The target is a DUF4258 domain-containing protein from the Paenibacillaceae, and the sequence used here may represent just one domain of it. The binding site combines charge-rich helical surfaces with adjoining loops, one of which bears a phenylalanine. The binder is a 118-residue nanobody.

Target sequence: MNQDDAILKVIKKLSDLGSYILTNHATDQRIVRGMSIQDVEDVLCNPTKIIRTDVINSISTYKIEGGFKKQRLAVEISGQNVVIVITAMD

Starting nanobody: QVQLQESGGGLVQAGGSLRLSCAASGYSVSSLNVGWYRQAPGKEREFVAAIYSRGNTLYADSVKGRFTISRDNAKNTVYLQMNSLKPEDTAVYYCAAKDAYGVGDLYWGQGTQVTVSS

In silico complex, binder last:
Amino acid sequence: MNQDDAILKVIKKLSDLGSYILTNHATDQRIVRGMSIQDVEDVLCNPTKIIRTDVINSISTYKIEGGFKKQRLAVEISGQNVVIVITAMD
Amino acid sequence: QVQLQESGGGLVQAGGSLRLSCAASGYSVSSLNVGWYRQAPGKEREFVAAIYSRGNTLYADSVKGRFTISRDNAKNTVYLQMNSLKPEDTAVYYCAAKDAYGVGDLYWGQGTQVTVSS
Repeated sequence: MNQDDAILKVIKKLSDLGSYILTNHATDQRIVRGMSIQDVEDVLCNPTKIIRTDVINSISTYKIEGGFKKQRLAVEISGQNVVIVITAMD
Repeated sequence: QVQLQESGGGLVQAGGSLRLSCAASGYSVSSLNVGWYRQAPGKEREFVAAIYSRGNTLYADSVKGRFTISRDNAKNTVYLQMNSLKPEDTAVYYCAAKDAYGVGDLYWGQGTQVTVSS
């Protein structure tokens, strides 16, 4: 199992349990891009690939694509086993 | 290992209806997230509708109120009921699915042509 698959499985597992939150910025950005809450949940619960991983101050932010609409979110996994949605993106 | 076979496409007049079927094999449809996509000539493939293993559904804005996705577990088949068809619904319709409990890409069917005449 490669590292990307392992990360996506963690995101899916936490998201299926409802263990995710959106920052205020992510909420604003999903609205700007016309993403419903259901669309965000579709990506989190059905991730397909990692587009890019950014590391800032030892924190990894994953740009993921997922869901049937192939939409994209930037997410972090907190040390408290919560997926933090940082932004919605193209 | 999931194999998907679409059927039910054809030629229909605007305002008419068609019912597409996606028969799954090699996997129980109740464990799949299943979706329909369509591709018109010269355009990118676009999402139409999906049904998740838990039974909840998702629709593209362009088809809301006209199309209904459903599932028959006994027949291992997902359906797309398309009502009030418009010429812009003309496309090849593809069924796609993935294991609801895994990650990775979708498995695709071969497609079925839907042509809506004005």

Residues are numbered sequentially along each chain, not by an antibody scheme. All structures and outcomes here are computed, and none has been measured in a laboratory.

In the starting model, nanobody residues N33, Y37, F47, A50 and Y52 gather around target F68, while CDR3 reaches the helix carrying target L8, K9 and K12. Every mutation is made in the nanobody, and each candidate is compared with the parent sequence, the best design up to that point.

## Candidate 1: N33G, A100S, D105P

In the parent sequence, N33 hydrogen-bonds to target N46 and rests against F68. The backbone of A100 bonds to target K12, and D105 grazes target T48. The candidate is predicted to bind worse, and its position on the target is uncertain. Glycine cannot make the side-chain bond of N33, and proline may constrain CDR3.

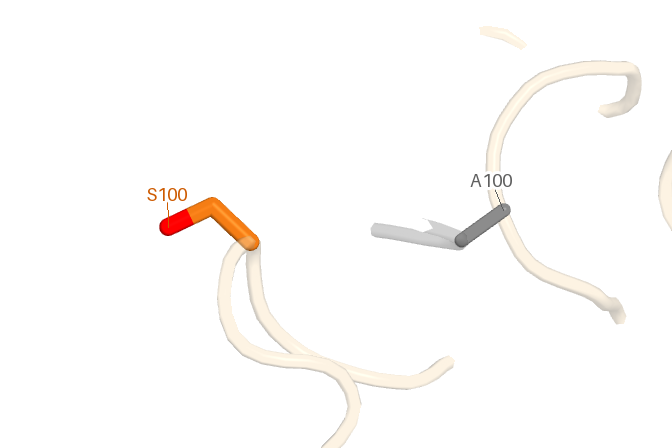
A100S overlaid on the parent pose, with the old side chain gray and the new one orange; target residues, blue in close-ups, are too distant to appear. Dashes in these pictures mark polar contacts in a single prediction; a bond that most other predictions lack is treated as absent in the text.

## Candidate 2: A50V, Y52P

Both of these CDR2 residues lie against target F68, and Y52 also touches target N46 and hydrogen-bonds to D42. The pair underperforms in silico, yielding no reliable complex. Proline removes a broad aromatic surface and may distort the loop, while valine could crowd the space beside target F68.

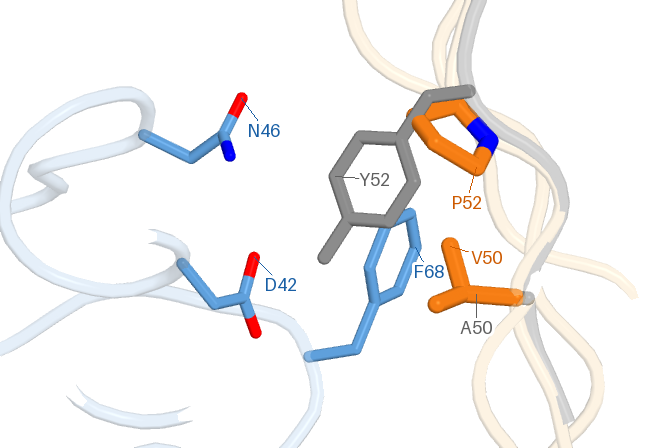
Y52P and A50V overlaid on the parent pose, with target D42, N46 and F68.

## Candidate 3: Y59E, K98E, V103L

Y59 only brushes target K69, as K98 does target N46 and P47, whereas V103 sits against target L8 and K9. These mutations are expected to reduce affinity. No dependable pose emerges, but the added negative charge may be unwelcome at a site that already has several acidic residues.

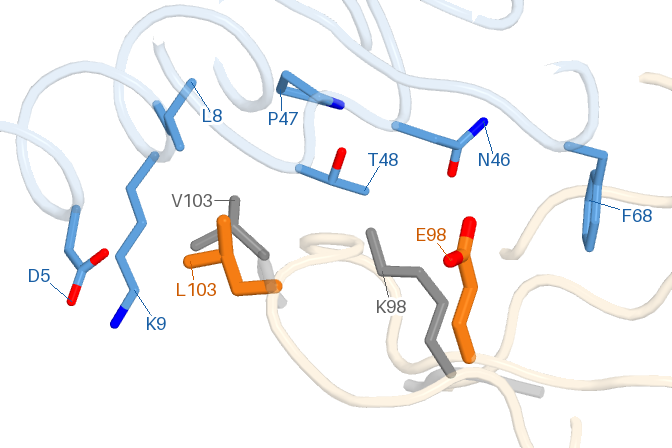
V103L and K98E near target L8, K9, N46 and P47.

## Candidate 4: N33D, A50I

N33 and A50 both touch target F68, with N33 also bonding to target N46. The combination is predicted to be harmful, and the docking is unresolved. Aspartate keeps the shape of asparagine but puts a charge beside an aromatic ring, and isoleucine needs much more room than alanine. Either could be responsible.

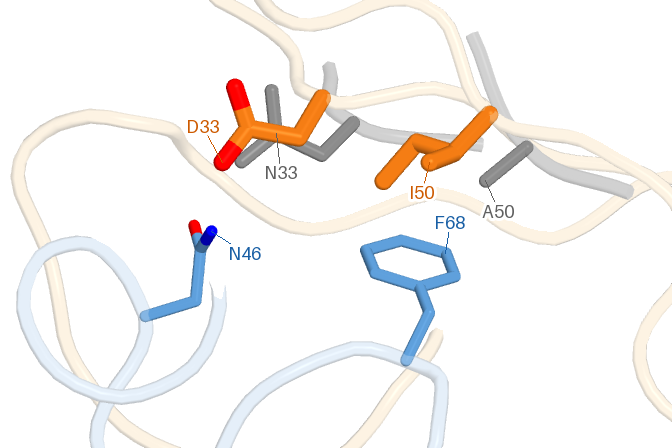
N33D and A50I beside target N46 and F68.

## Candidate 5: A50M, Y52H, R54D

Here A50 and Y52, neighbors of target F68, change along with R54, which lightly touches target D16. The set is predicted to diminish binding. Without a trustworthy pose the cause is open, though an aspartate could repel target D16, and methionine again adds bulk at position 50.

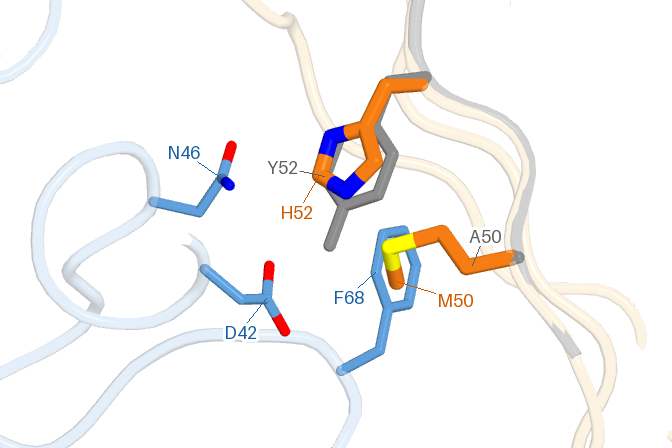
Y52H and A50M overlaid on the parent pose, with target D42, N46 and F68.

## Candidate 6: A100V, V103L

A100 bonds to target K12 through its backbone, and V103 lies against target L8 and K9. Enlarging both is predicted to be harmful, and the complex cannot be placed with confidence. CDR3 may have little spare room against this helix, although the contacts do not establish that.

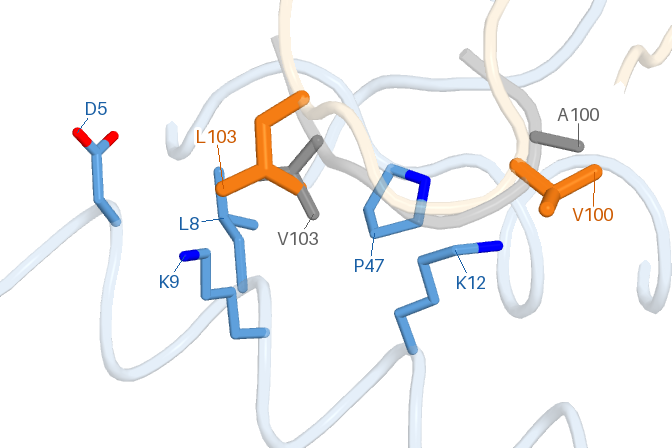
V103L and A100V near target L8, K9 and K12.

## Candidate 7: G35E, A50R, A100Y

G35 skims target F68, A50 rests on it, and the A100 backbone bonds to target K12. This candidate underperforms in silico and lacks a settled pose. The small residues at 35 and 50 probably leave space for the target's ring, which long, charged side chains would take away.

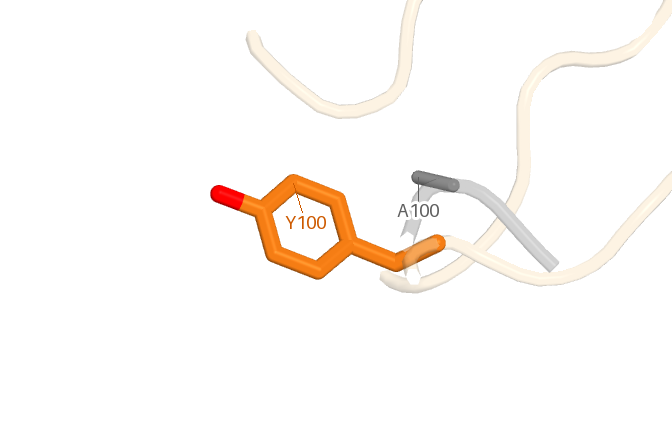
A100Y overlaid on the parent pose, with no target residue close enough to be drawn.

## Candidate 8: N33M, V103Q

N33 supplies a hydrogen bond to target N46, while V103 offers a nonpolar surface to target L8 and K9. Lower affinity is expected, with no clear binding geometry. The mutations make a polar contact greasy and a greasy contact polar, so both may be mismatched to their partners.

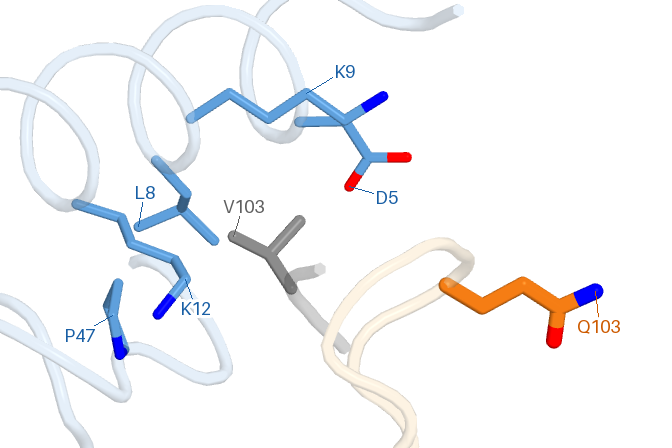
V103Q overlaid on the parent pose, with target L8, K9, K12 and P47.

## Candidate 9: S53W, Y101D, G102I

S53 has no consistent partner, and Y101 and G102 only graze target K12. The mutations are predicted to be harmless, leaving the candidate about level with the parent sequence, though its pose is uncertain. Peripheral positions may tolerate large changes. The starting nanobody remains the parent sequence.

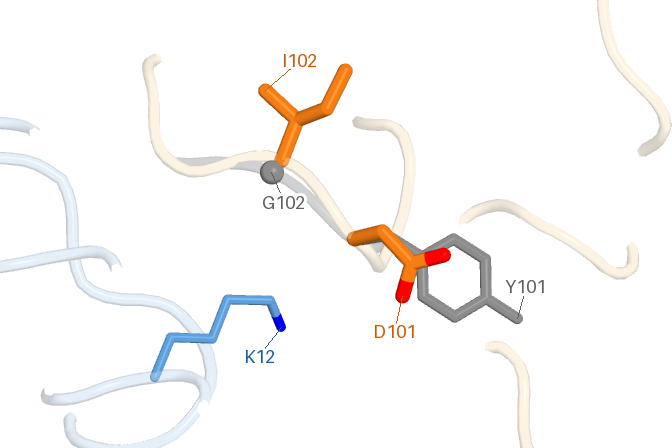
Y101D and G102I near target K12.

## Candidate 10: N33L, K98T, V103F

N33 bonds to target N46, K98 brushes target N46 and P47, and V103 meets target L8 and K9. The candidate is predicted to bind worse, and no convincing arrangement is found. Leucine cannot hydrogen-bond through its side chain, and phenylalanine may be too large for position 103.

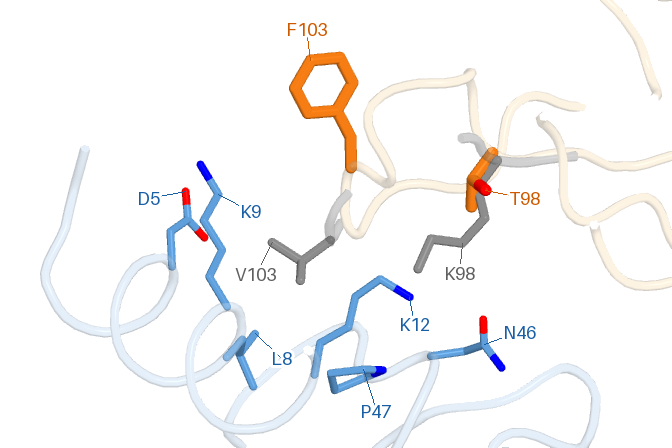
V103F and K98T overlaid on the parent pose, with target L8, K9, N46 and P47.

## Candidate 11: S53K, K98Y

S53 makes no lasting contact, and K98 sits at the edge of target N46 and P47. Together the mutations are predicted to boost binding greatly, and this candidate becomes the parent sequence.

Y98 lies against target N46, T48, G67 and F68, and hydrogen-bonds to K70 and the G67 backbone. Elsewhere, nanobody L58 meets target D42, L106 meets target F68, and D105 forms a salt bridge with target K70. Since K53 merely grazes target D16, the tyrosine is the likelier source of the gain, though it is not tested alone. Its ring can cover the loop surface while its hydroxyl reaches polar groups.

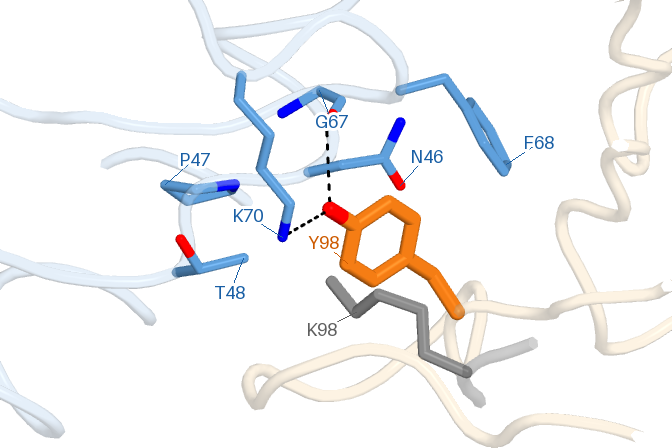
K98Y among target N46, P47, T48, G67, F68 and K70.

## Candidate 12: Y101N, G102K, L106Q

Y101 and G102 make glancing contact with target K12, and L106 now rests on target F68. The candidate outperforms the parent sequence in silico and replaces it.

Q106 hydrogen-bonds to target K70, while the salt bridge from nanobody D105 to that lysine disappears. N101 and K102 still only skim target K12. A polar amide may suit this edge of the interface better than leucine, but the exchange of contacts does not fully explain the gain.

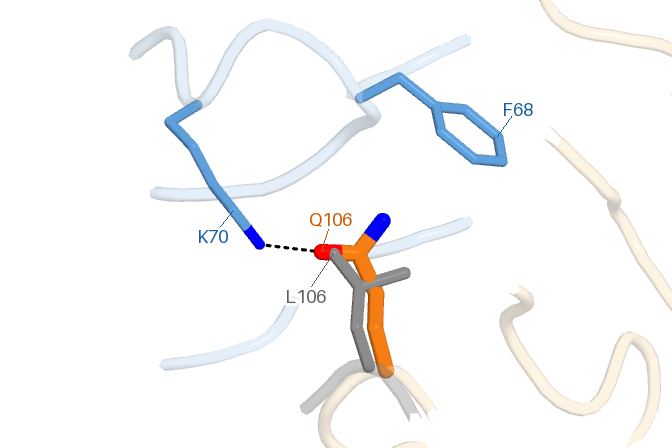
L106Q beside target F68 and K70.

## Candidate 13: Y52F, K53I, N56S

Y52 hydrogen-bonds to target D42 and lies against D42 and F68. Neither K53 nor N56 has a stable partner in the current model. These mutations are expected to enhance affinity substantially, and all three are carried forward.

F52 gives up the hydrogen bond but spans target E41, D42 and F68. I53 rests against target D16, and S56 bonds to target E41. Nanobody N33 leaves target F68, settles against N46 and gains a bond to D16, which nanobody R54 now also touches. The bonds from Y98 to target K70 and from A100 to target K12 are lost. CDR2 appears to seat more closely on the acidic surface, suggesting that overall fit can outweigh individual hydrogen bonds.

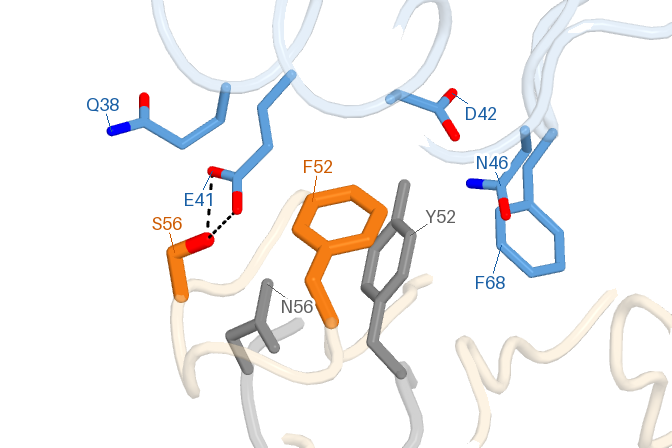
Y52F and N56S with target Q38, E41, D42, N46 and F68.

## Candidate 14: I53R, R54G, Y98R

I53 touches target D16. R54 runs along target D16, L17 and G18 and bonds to the L17 backbone, while Y98 covers target N46, T48, G67 and F68. The candidate is predicted to bind far worse and has no reliable pose. Glycine removes the reach of R54, and arginine probably cannot reproduce the fit of the tyrosine ring.

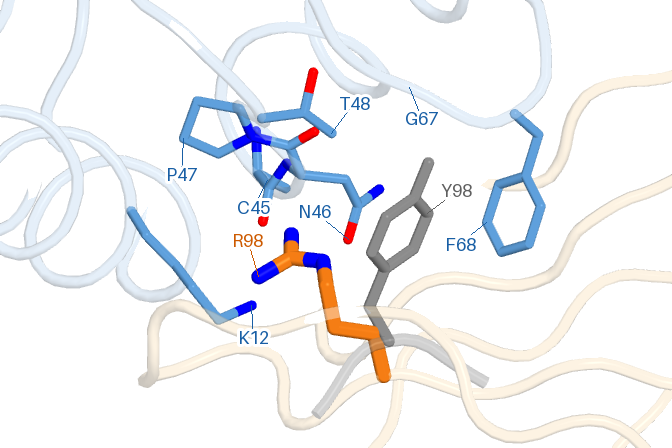
Y98R overlaid on the parent pose, with target N46, T48, G67 and F68.

## Candidate 15: F52Y, S56N, Y98K

Three positions return to their starting residues. F52 currently spans target E41, D42 and F68, S56 bonds to target E41, and Y98 bonds to the target G67 backbone. The reversal is predicted to diminish binding sharply.

Y52 regains its bond to target D42, but N56 and K98 find no steady partners. Nanobody N33 returns to target F68, and both N33 and I53 lose target D16. Nanobody A100 recovers its bond to target K12, which V103 also touches. The binder seems to slip back toward its earlier seating, where the restored bonds do not make up for the lost contacts.

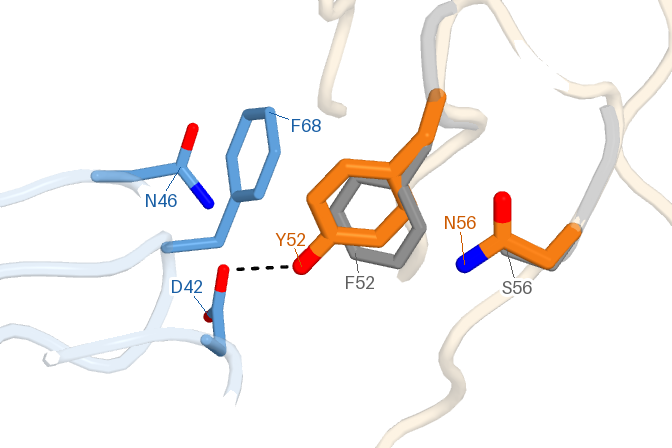
F52Y and S56N with target D42, N46 and F68, the parent binder overlaid on the new pose.

## Candidate 16: V34I, Y98L, G104P

V34 grazes target F68 and G104 grazes target P47 and T48, whereas Y98 lies broadly across the loop surface around target G67. The candidate underperforms severely in silico, with its docking undetermined. Leucine offers neither a flat ring nor a hydroxyl, and proline may force CDR3 into a different shape.

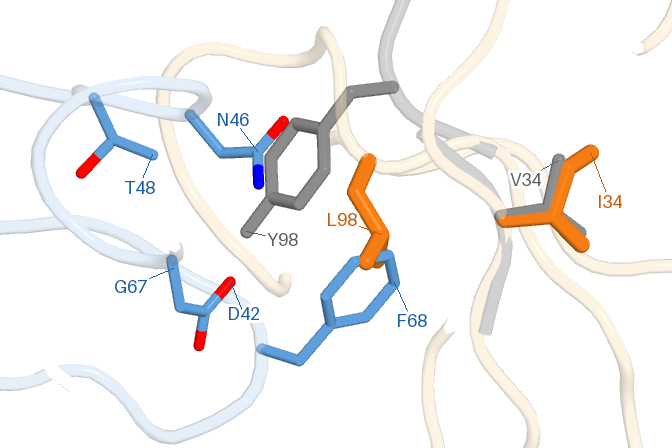
Y98L and V34I overlaid on the parent pose, with target N46, T48, G67 and F68.

## Candidate 17: F52W, L58F, Y98A

F52 contacts target E41, D42 and F68, L58 lies along target Q38, D39 and D42, and Y98 contacts target N46, T48, G67 and F68. A steep fall in affinity is expected, and no credible complex forms in the model. Larger rings may crowd the acidic helix, while alanine would leave the space under Y98 empty.

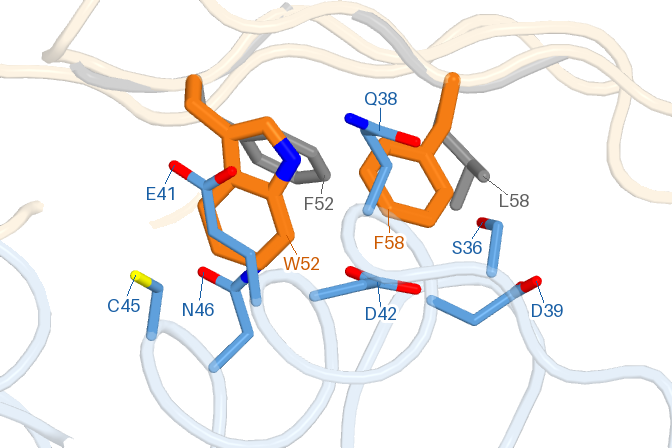
F52W and L58F overlaid on the parent pose, with target Q38, D39, E41 and D42.

## Candidate 18: Y98F, N101Y, V103L

Y98 bonds to the target G67 backbone, N101 brushes target K9, and V103 nestles against target L8, K9 and P47. The set is predicted to be very harmful, leaving the pose in doubt. Phenylalanine keeps the ring, so the missing hydroxyl may matter. However, V103L also appears in candidates 3 and 6, both predicted to bind worse, and could share the blame.

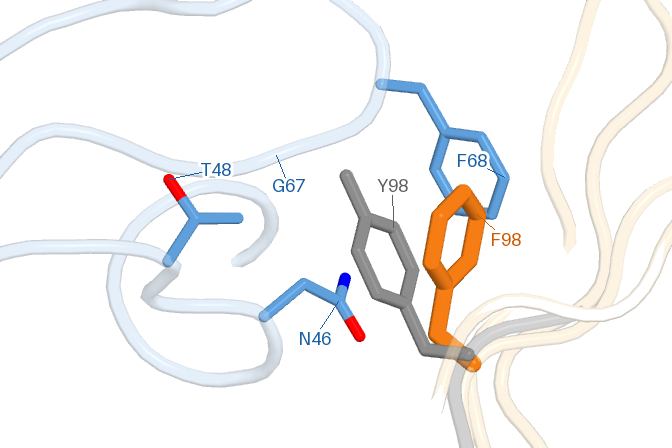
Y98F overlaid on the parent pose, with target N46, T48, G67 and F68.

## Candidate 19: N33L, F52K, G104L

N33 bonds to target D16 and N46, F52 rests on target E41, D42 and F68, and G104 skims target P47 and T48. Much weaker binding is predicted, without a dependable pose. Leucine cannot replace the bonds of N33, and any attraction between lysine and the target's acids may not offset the lost ring.

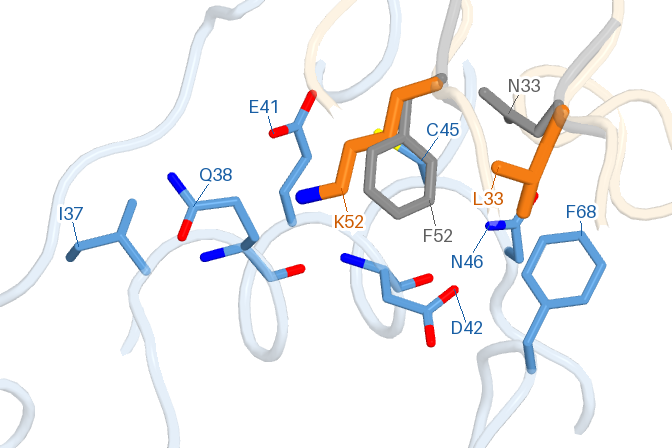
N33L and F52K overlaid on the parent pose, with target E41, D42, N46 and F68.

## The resulting design

Candidate 13 is the best overall, carrying Y52F, S53I, N56S, K98Y, Y101N, G102K and L106Q relative to the start. It is predicted to bind far better than the starting nanobody, and its interface is modelled with confidence.

Final sequence: QVQLQESGGGLVQAGGSLRLSCAASGYSVSSLNVGWYRQAPGKEREFVAAIFIRGSTLYADSVKGRFTISRDNAKNTVYLQMNSLKPEDTAVYYCAAYDANKVGDQYWGQGTQVTVSS

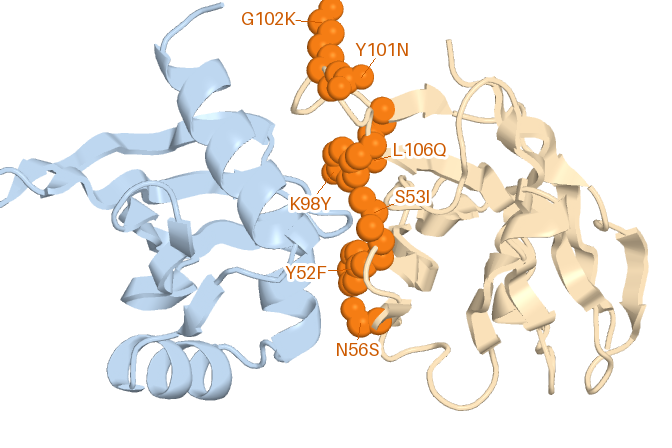
The final complex, with the target pale blue, the binder pale orange and side chains that differ from the start as orange spheres.

The predictions favor a binder that encloses target F68 with the aromatic residues Y37, F47, F52 and Y98, leaving room for it with small residues at 35 and 50. Tyrosine suits position 98, where it both covers the loop surface and bonds to the target G67 backbone.

On the acidic surfaces, the models favor close fit with well-placed polar groups. Nanobody N33 bonds to target D16 and N46, I53 and R54 lie against target D16, S56 bonds to target E41, and L58 follows target Q38, D39 and D42. A compact valine at 103 fits against target L8, K9 and P47, while nanobody positions 101 and 102 appear more permissive.

The changes to avoid are bulk at 50 or 103, loss of the amide at 33, a nonaromatic residue at 52 and any replacement of Y98. Because every candidate combines mutations, these preferences are inferred from recurring patterns rather than from isolated substitutions.